The target is a putative enzyme of the cupin superfamily from an unclassified Shinella, and the sequence shown may be just one domain of it. The binding site is made mainly of strands and neighbouring loops, with both hydrophobic and charged side chains. The binder is a helical miniprotein of 63 residues.

Target sequence: MSKSSFHRLHQHGDIVKGMQDIGLSFPDLVLEGNPQEKAHIFYDRPLSQATIGIWESESGTLRFDPYPFDELCIIVEGEVSLVDESGQQDAFKAGDLFIIEKQFRGLWVMPRRLRKFFVELKTA

Starting binder: MESVEELRKRALRLAWRIMRQYGSEEAREAWSRLVNGDPDEEELRELERALEEIYRREARAAQ

Folding the sequences together gives this model.
């Protein structure tokens, strides 16, 4: 197969297969709702330091203690609010980008379906 | 009891976590098999066992 040096990413996953239904990644962390997840991985090469994909969740609230990844989030649909233990909070909506760092402790609140591209940085 | 679809979802979730946390090539291969193939119940159970082993090994190596 030919190998391309550039790749278009699609917000609904693979152009043919879409996204995979992965259920709940963290069932014990759900405080409210039933935030069923779907996802697709576009890029995760051997020895790469990052995983790049698209992720979608139905509405709900999770409490992380702590969040397990350093991650760039690129919101394409919906909204997420983060509330940390110090009382700092912010909300991000379609078109917004933010970084959430490993060791974040607090709430991840999705008042409606959320879809985001993500770049997850792998720890060595 | 547990349906083939439930078993598939569980294997996908485990592969997803290993890929995200560790970038494991072995977990990526399992993900590809789960997404692009049509594994039967026996293969799904073997994939899950292999993924559990990968997870333990990757978690230990990351300490």
């Amino acid at each position: 197969m030919s190998k391309s040096s550039f790749h278009r990413l699609h917000q609904h996953g693979d152009i043919v297969k879409g996204m995979q239904d992965i259920g709940l990644s963290f069932p014990d962390l759900v405080l409210e709702g039933n935030p069923q997840e779907k996802a697709h991985i576009f890029y995760d090469r051997p020895l790469s330091q990052a995983t790049i994909g698209i992720w979608e969740s139905e509405s709900g609230t999770l409490r992380f203690d702590p969040y397990p990844f350093d991650e760039l989030c690129i919101i394409v649909e919906g909204e997420v609010s983060l509330v940390d233990e110090s009382g700092q909070q912010d909300a991000f909506k379609a078109g917004d980008l933010f970084i959430i760092e490993k060791q974040f402790r607090g709430l991840w609140v999705m008042p409606r379906r959320l879809r985001k591209f993500f770049v997850e940085l792998k720890t060595a | 009891m547990e349906s083939v679809e439930e078993l598939r979802k569980r294997a996908l979730r485990l592969a997803w976590r290993i890929m995200r946390q560790y970038g494991s090539e072995e977990a990526r291969e399992a993900w590809s098999r789960l997404v692009n193939g049509d594994p039967d119940e026996e293969e799904l159970r073997e994939l899950e066992r292999a993924l559990e082993e990968i997870y333990r090994r990757e978690a230990r190596a990351a300490q």

All structures and outcomes here come from a structure prediction model, and real binding may differ. Each round edits the baseline, meaning the best design so far, and is judged against it.

## Round 1: E25M

E25M ranks about level with the baseline and is not kept. On the binder's second helix, E25 rests against the target's P46, which methionine only grazes. Elsewhere, binder Q21 gains contact with the target's F26 and a hydrogen bond to the S25 backbone, without net benefit.

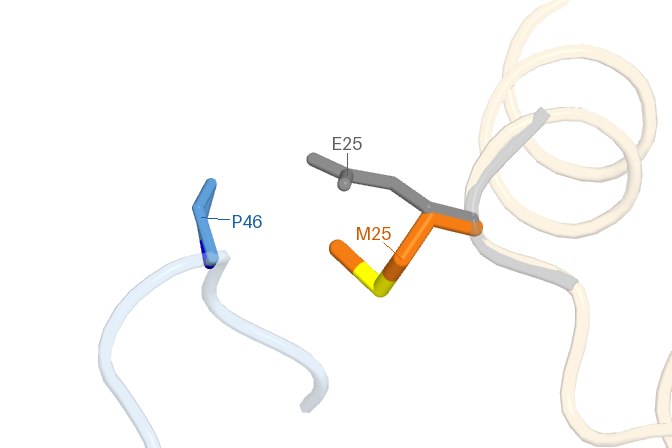
E25M near target P46, with the old binder overlaid on the new pose and, as in all close-ups, the old side chain gray, the new one orange and target residues blue. Each close-up shows one of several predicted models, with close polar atoms joined by dashes; a bond that most other predictions lack is treated as absent in the text.

## Round 2: R17Q/R20D/Y22L

R17Q/R20D/Y22L gives a poorer predicted binder, so the baseline stands. All three positions lie on the first helix. R17 donates a hydrogen bond to the target's S25 backbone, R20 forms salt bridges with target E71 and E120, and Y22 has no consistent partner. The edited binder cannot be placed reliably. An aspartate facing those glutamates could be repelled, but no single edit can be blamed.

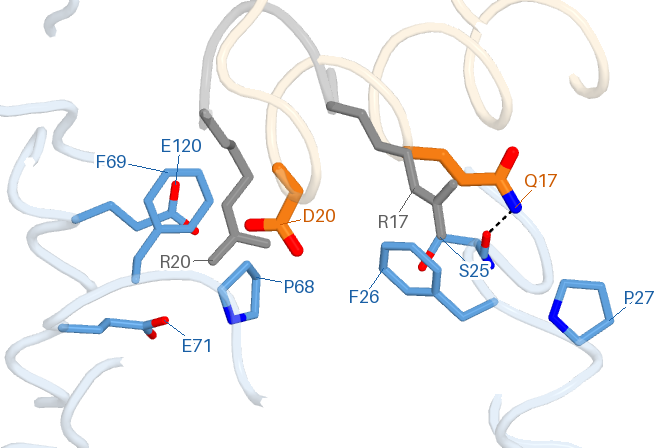
R17Q and R20D, with target residues including S25, F69, E71 and E120.

## Round 3: R28N

With R28N, the ranking hardly moves and the baseline stays. R28, on the second helix, lies against the target's D44. Asparagine keeps that contact and adds a hydrogen bond to it, while binder K9 settles against target D21. Either polar side chain seems acceptable here.

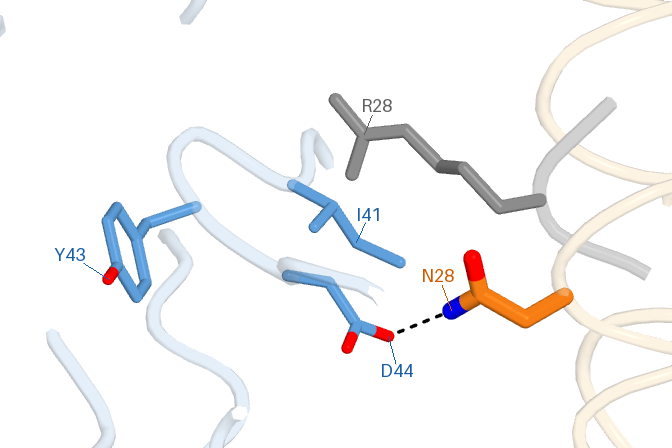
R28N with target I41, Y43 and D44.

## Round 4: R17K

R17K performs much like the baseline in silico and is set aside. Lysine retains the positive charge but loses arginine's hydrogen bond to the target's S25 backbone, leaving only a faint contact. That bond appears dispensable in this design.

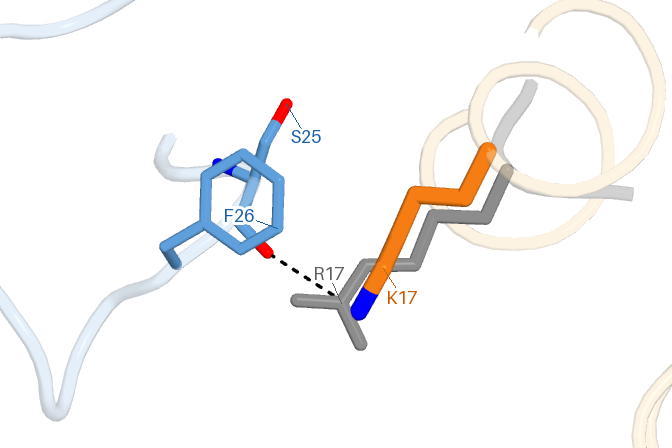
R17K beside target S25 and F26.

## Round 5: Q21H

Q21H leaves the ranking essentially unchanged and is not carried forward. On the first helix, glutamine brushes the target's P68 and F69, whereas histidine leans on target F26. Rings often pair well, but this contact brings no evident advantage.

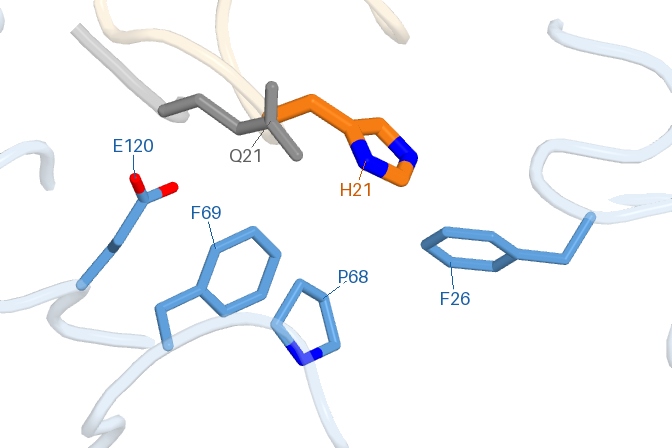
Q21H among target F26, P68, F69 and E120.

## Round 6: R20N

R20N is expected to bind about as well as the baseline, which remains in place. Asparagine still touches the target's F69 but gives up the salt bridges to E71 and E120. It also removes a positive charge from beside target K116. The lost attraction and the relieved repulsion may roughly cancel.

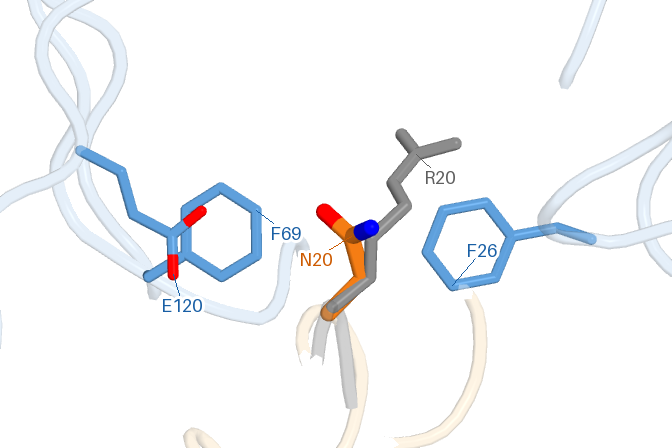
R20N with target F26, F69 and E120, the old binder overlaid on the new pose.

## Round 7: K9Y

K9Y ranks lower and is dropped. K9, early in the first helix, forms a salt bridge with the target's D21, and with tyrosine the model finds no dependable binding arrangement. Losing the charge, adding a rigid ring, or both could be responsible.

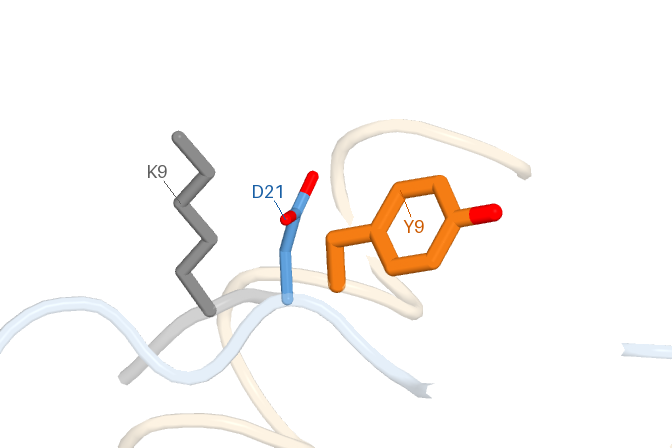
K9Y next to target D21.

## Round 8: R20M

R20M outperforms the baseline in silico and replaces it. Like asparagine, methionine keeps contact with the target's F69 while shedding both the salt bridges and the repulsion from target K116. Since asparagine only breaks even, removing the charge is probably not the whole explanation. A longer, flexible, nonpolar side chain plausibly suits the aromatic face of F69 better.

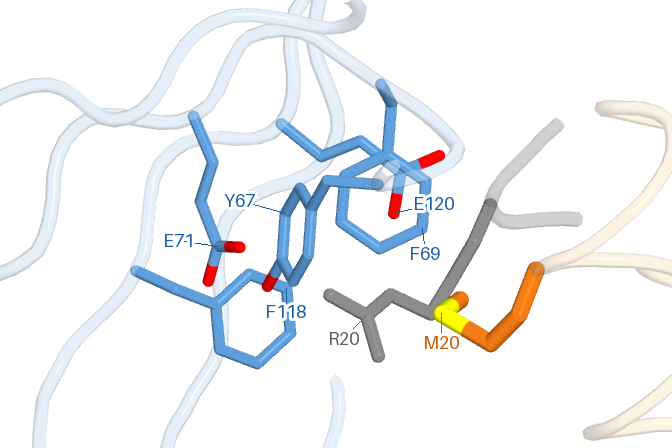
R20M with target Y67, F69, E71, F118 and E120.

## Round 9: R17Y/V35L/N36L

R17Y/V35L/N36L is expected to be a weaker binder and is not kept. Position 17 trades light contact with the target's S25 and P27 for contact with F26. On the second helix, both leucines reach target I41, but the backbone hydrogen bond from position 35 to target K17 disappears.

The binder also shifts. Its M19 and M20 gain aromatic neighbours, while L12, R13 and W16 lose links to target Q20, I22 and S25, respectively. The new hydrophobic contacts may not repay that displacement, though the edits cannot be judged separately.

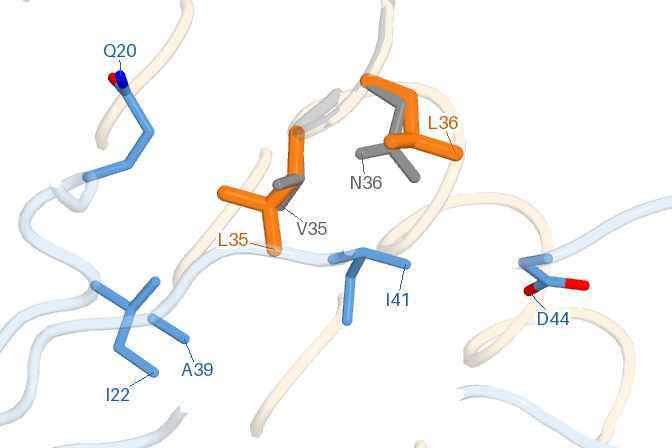
V35L and N36L near target Q20, I22 and I41, the old binder overlaid on the new pose.

## Round 10: R13F

R13F ranks far lower, leaving the baseline as it is. R13, on the first helix, lies against the target's I22 and G23. With phenylalanine there, the prediction yields no trustworthy placement. Arginine can bend along a surface, whereas a stiff ring may be hard to accommodate so close to the strand.

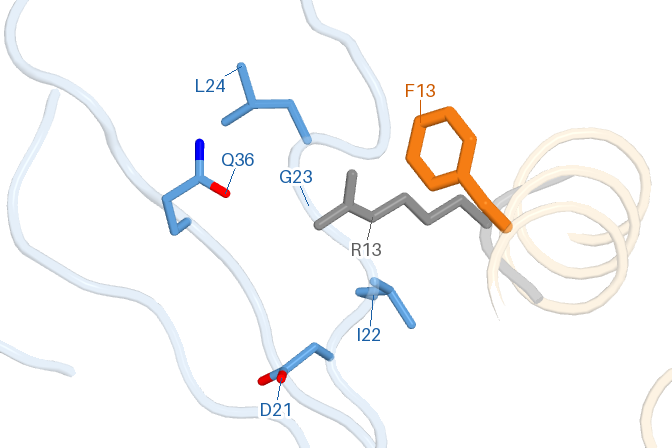
R13F with target D21, I22, G23, L24 and Q36.

## Round 11: R13G

R13G makes a much better predicted binder and becomes the baseline. Glycine itself only skims the target's I22 and S25, but the binder moves. Its K9 now lies against target D21 and G23, and L12 switches from target Q20 to I22, while W16 loses a hydrogen bond to target S25.

Together with the phenylalanine result, this suggests that space is limiting at position 13. Glycine usually destabilizes a helix, but here having no side chain may let the helix sit more snugly on the strand.

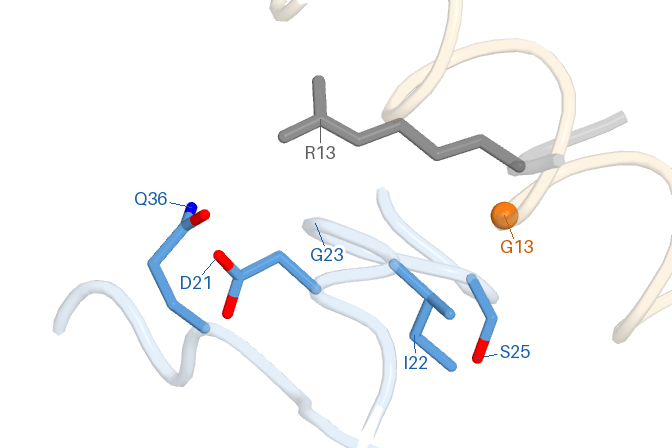
R13G with target D21, I22, G23, S25 and Q36.

## Round 12: K9R/W16Q/R17T

K9R/W16Q/R17T underperforms badly in silico and is discarded. In the baseline, W16 covers a hydrophobic patch formed by the target's I22, A39, I41, W55 and F118. Glutamine retains only the contact with nearby S25, adding a hydrogen bond. Arginine at 9 scarcely reaches the strand that lysine lay along, and threonine at 17 loses contact with target S25 and F26 as well as a salt bridge to D28.

The binder adopts a different pose. Vacating the hydrophobic patch is a likely cause, although all three edits could contribute.

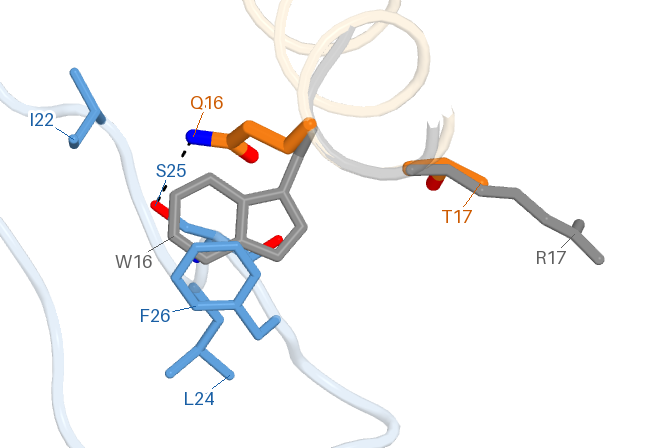
W16Q and R17T with target I22, L24, S25 and F26, the old binder overlaid on the new pose.

## Round 13: E58L

E58L makes no appreciable difference to the ranking and is left out. Neither residue at this third-helix position has a lasting contact with the target. Binder W31 loses its contact with target Q20, at no apparent cost.

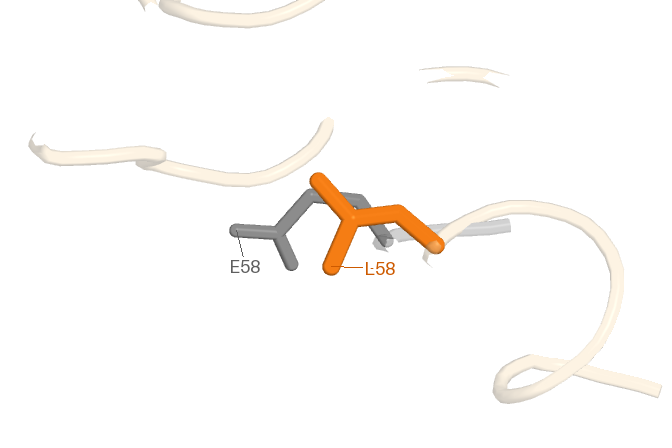
E58L, with no target residue close enough to be drawn.

## Round 14: W16F/A30L/G37E

W16F/A30L/G37E ranks higher, and all three edits enter the baseline. Phenylalanine holds the same hydrophobic patch as tryptophan, giving up only target S25. Binder M20 and W31 lose contact with target I41 and Q20, respectively. Positions 30 and 37, on the second helix, make no consistent target contact before or after.

The smaller ring may fit better, or the other edits may support the helix. The contacts do not settle which edit matters.

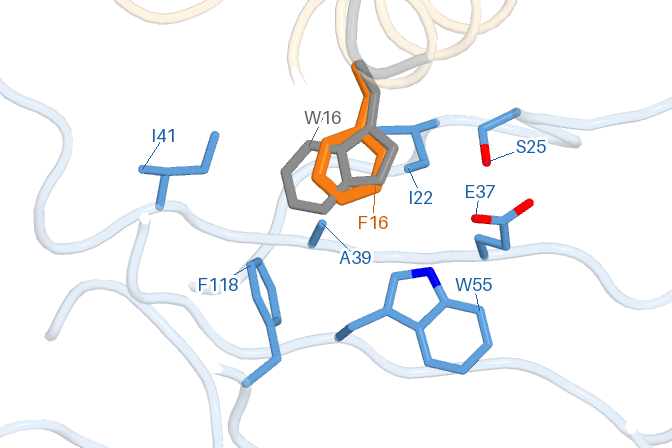
W16F with target residues including I22, A39, I41, W55 and F118.

## Round 15: Y55F

Y55F is predicted to be on a par with the baseline and is not adopted. It removes a hydroxyl from a third-helix residue that does not engage the target in either form. Binder M20 picks up a contact with target T51, to little effect.

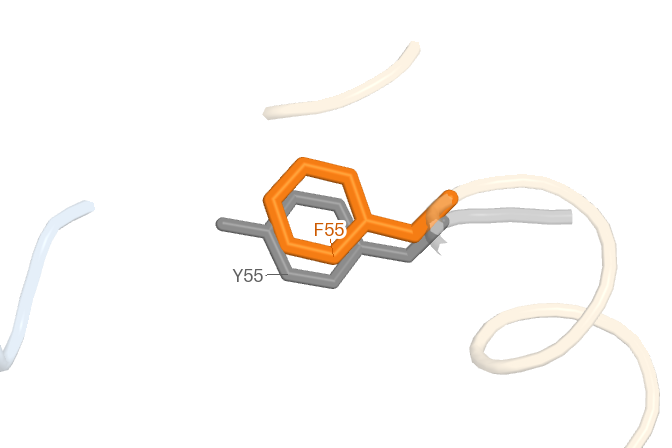
Y55F, with no target residue near enough to show.

## Round 16: F16I

F16I is expected to be a far weaker binder, so phenylalanine stays. Isoleucine still meets the target's I22 and I41 but loses A39, W55 and F118. Hydrophobicity alone seems insufficient: the short, branched side chain apparently lacks the reach and flat face of an aromatic ring.

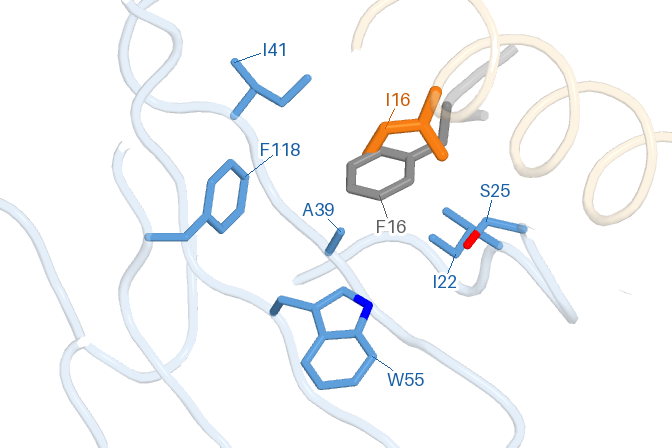
F16I with target I22, S25, A39, I41, W55 and F118.

## The resulting design

The best design comes from round 14 and carries R13G/W16F/R20M/A30L/G37E. It ranks far higher than the starting binder, and its interface is predicted with confidence.

Final binder: MESVEELRKRALGLAFRIMMQYGSEEARELWSRLVNEDPDEEELRELERALEEIYRREARAAQ

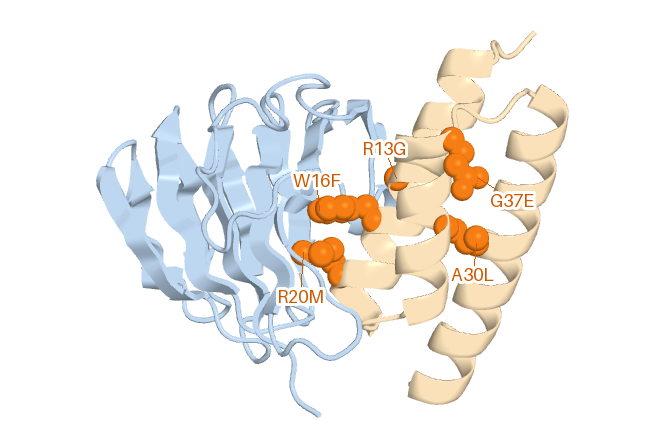
The final complex, with the target pale blue, the binder pale orange and the side chains that differ from the start as orange spheres.

## What this target wants

The predictions favor a first helix lying close along the target's D21–G23 strand. Glycine suits binder position 13, and in the final model it forms a backbone-to-backbone hydrogen bond with target I22. Position 16 calls for an aromatic ring spanning target I22, A39, I41, W55 and F118. At position 20, methionine against target F69, F118 and E120 is preferred to arginine or asparagine.

Around these, binder K9 follows the strand, R17 pairs with target D28, and L12, M19 and W31 cover target I22 and I41 between them. Binder V35 and N36 hydrogen-bond to target K17. These supporting roles rest mostly on modelled contacts rather than isolated edits.

The predictions argue against tyrosine at 9, bulk at 13 and a short aliphatic side chain at 16. Acidic 20 and polar 16 are also suspect, though each appears only alongside other edits. The substitutions tried at 21, 25, 28, 55 and 58 offer little either way.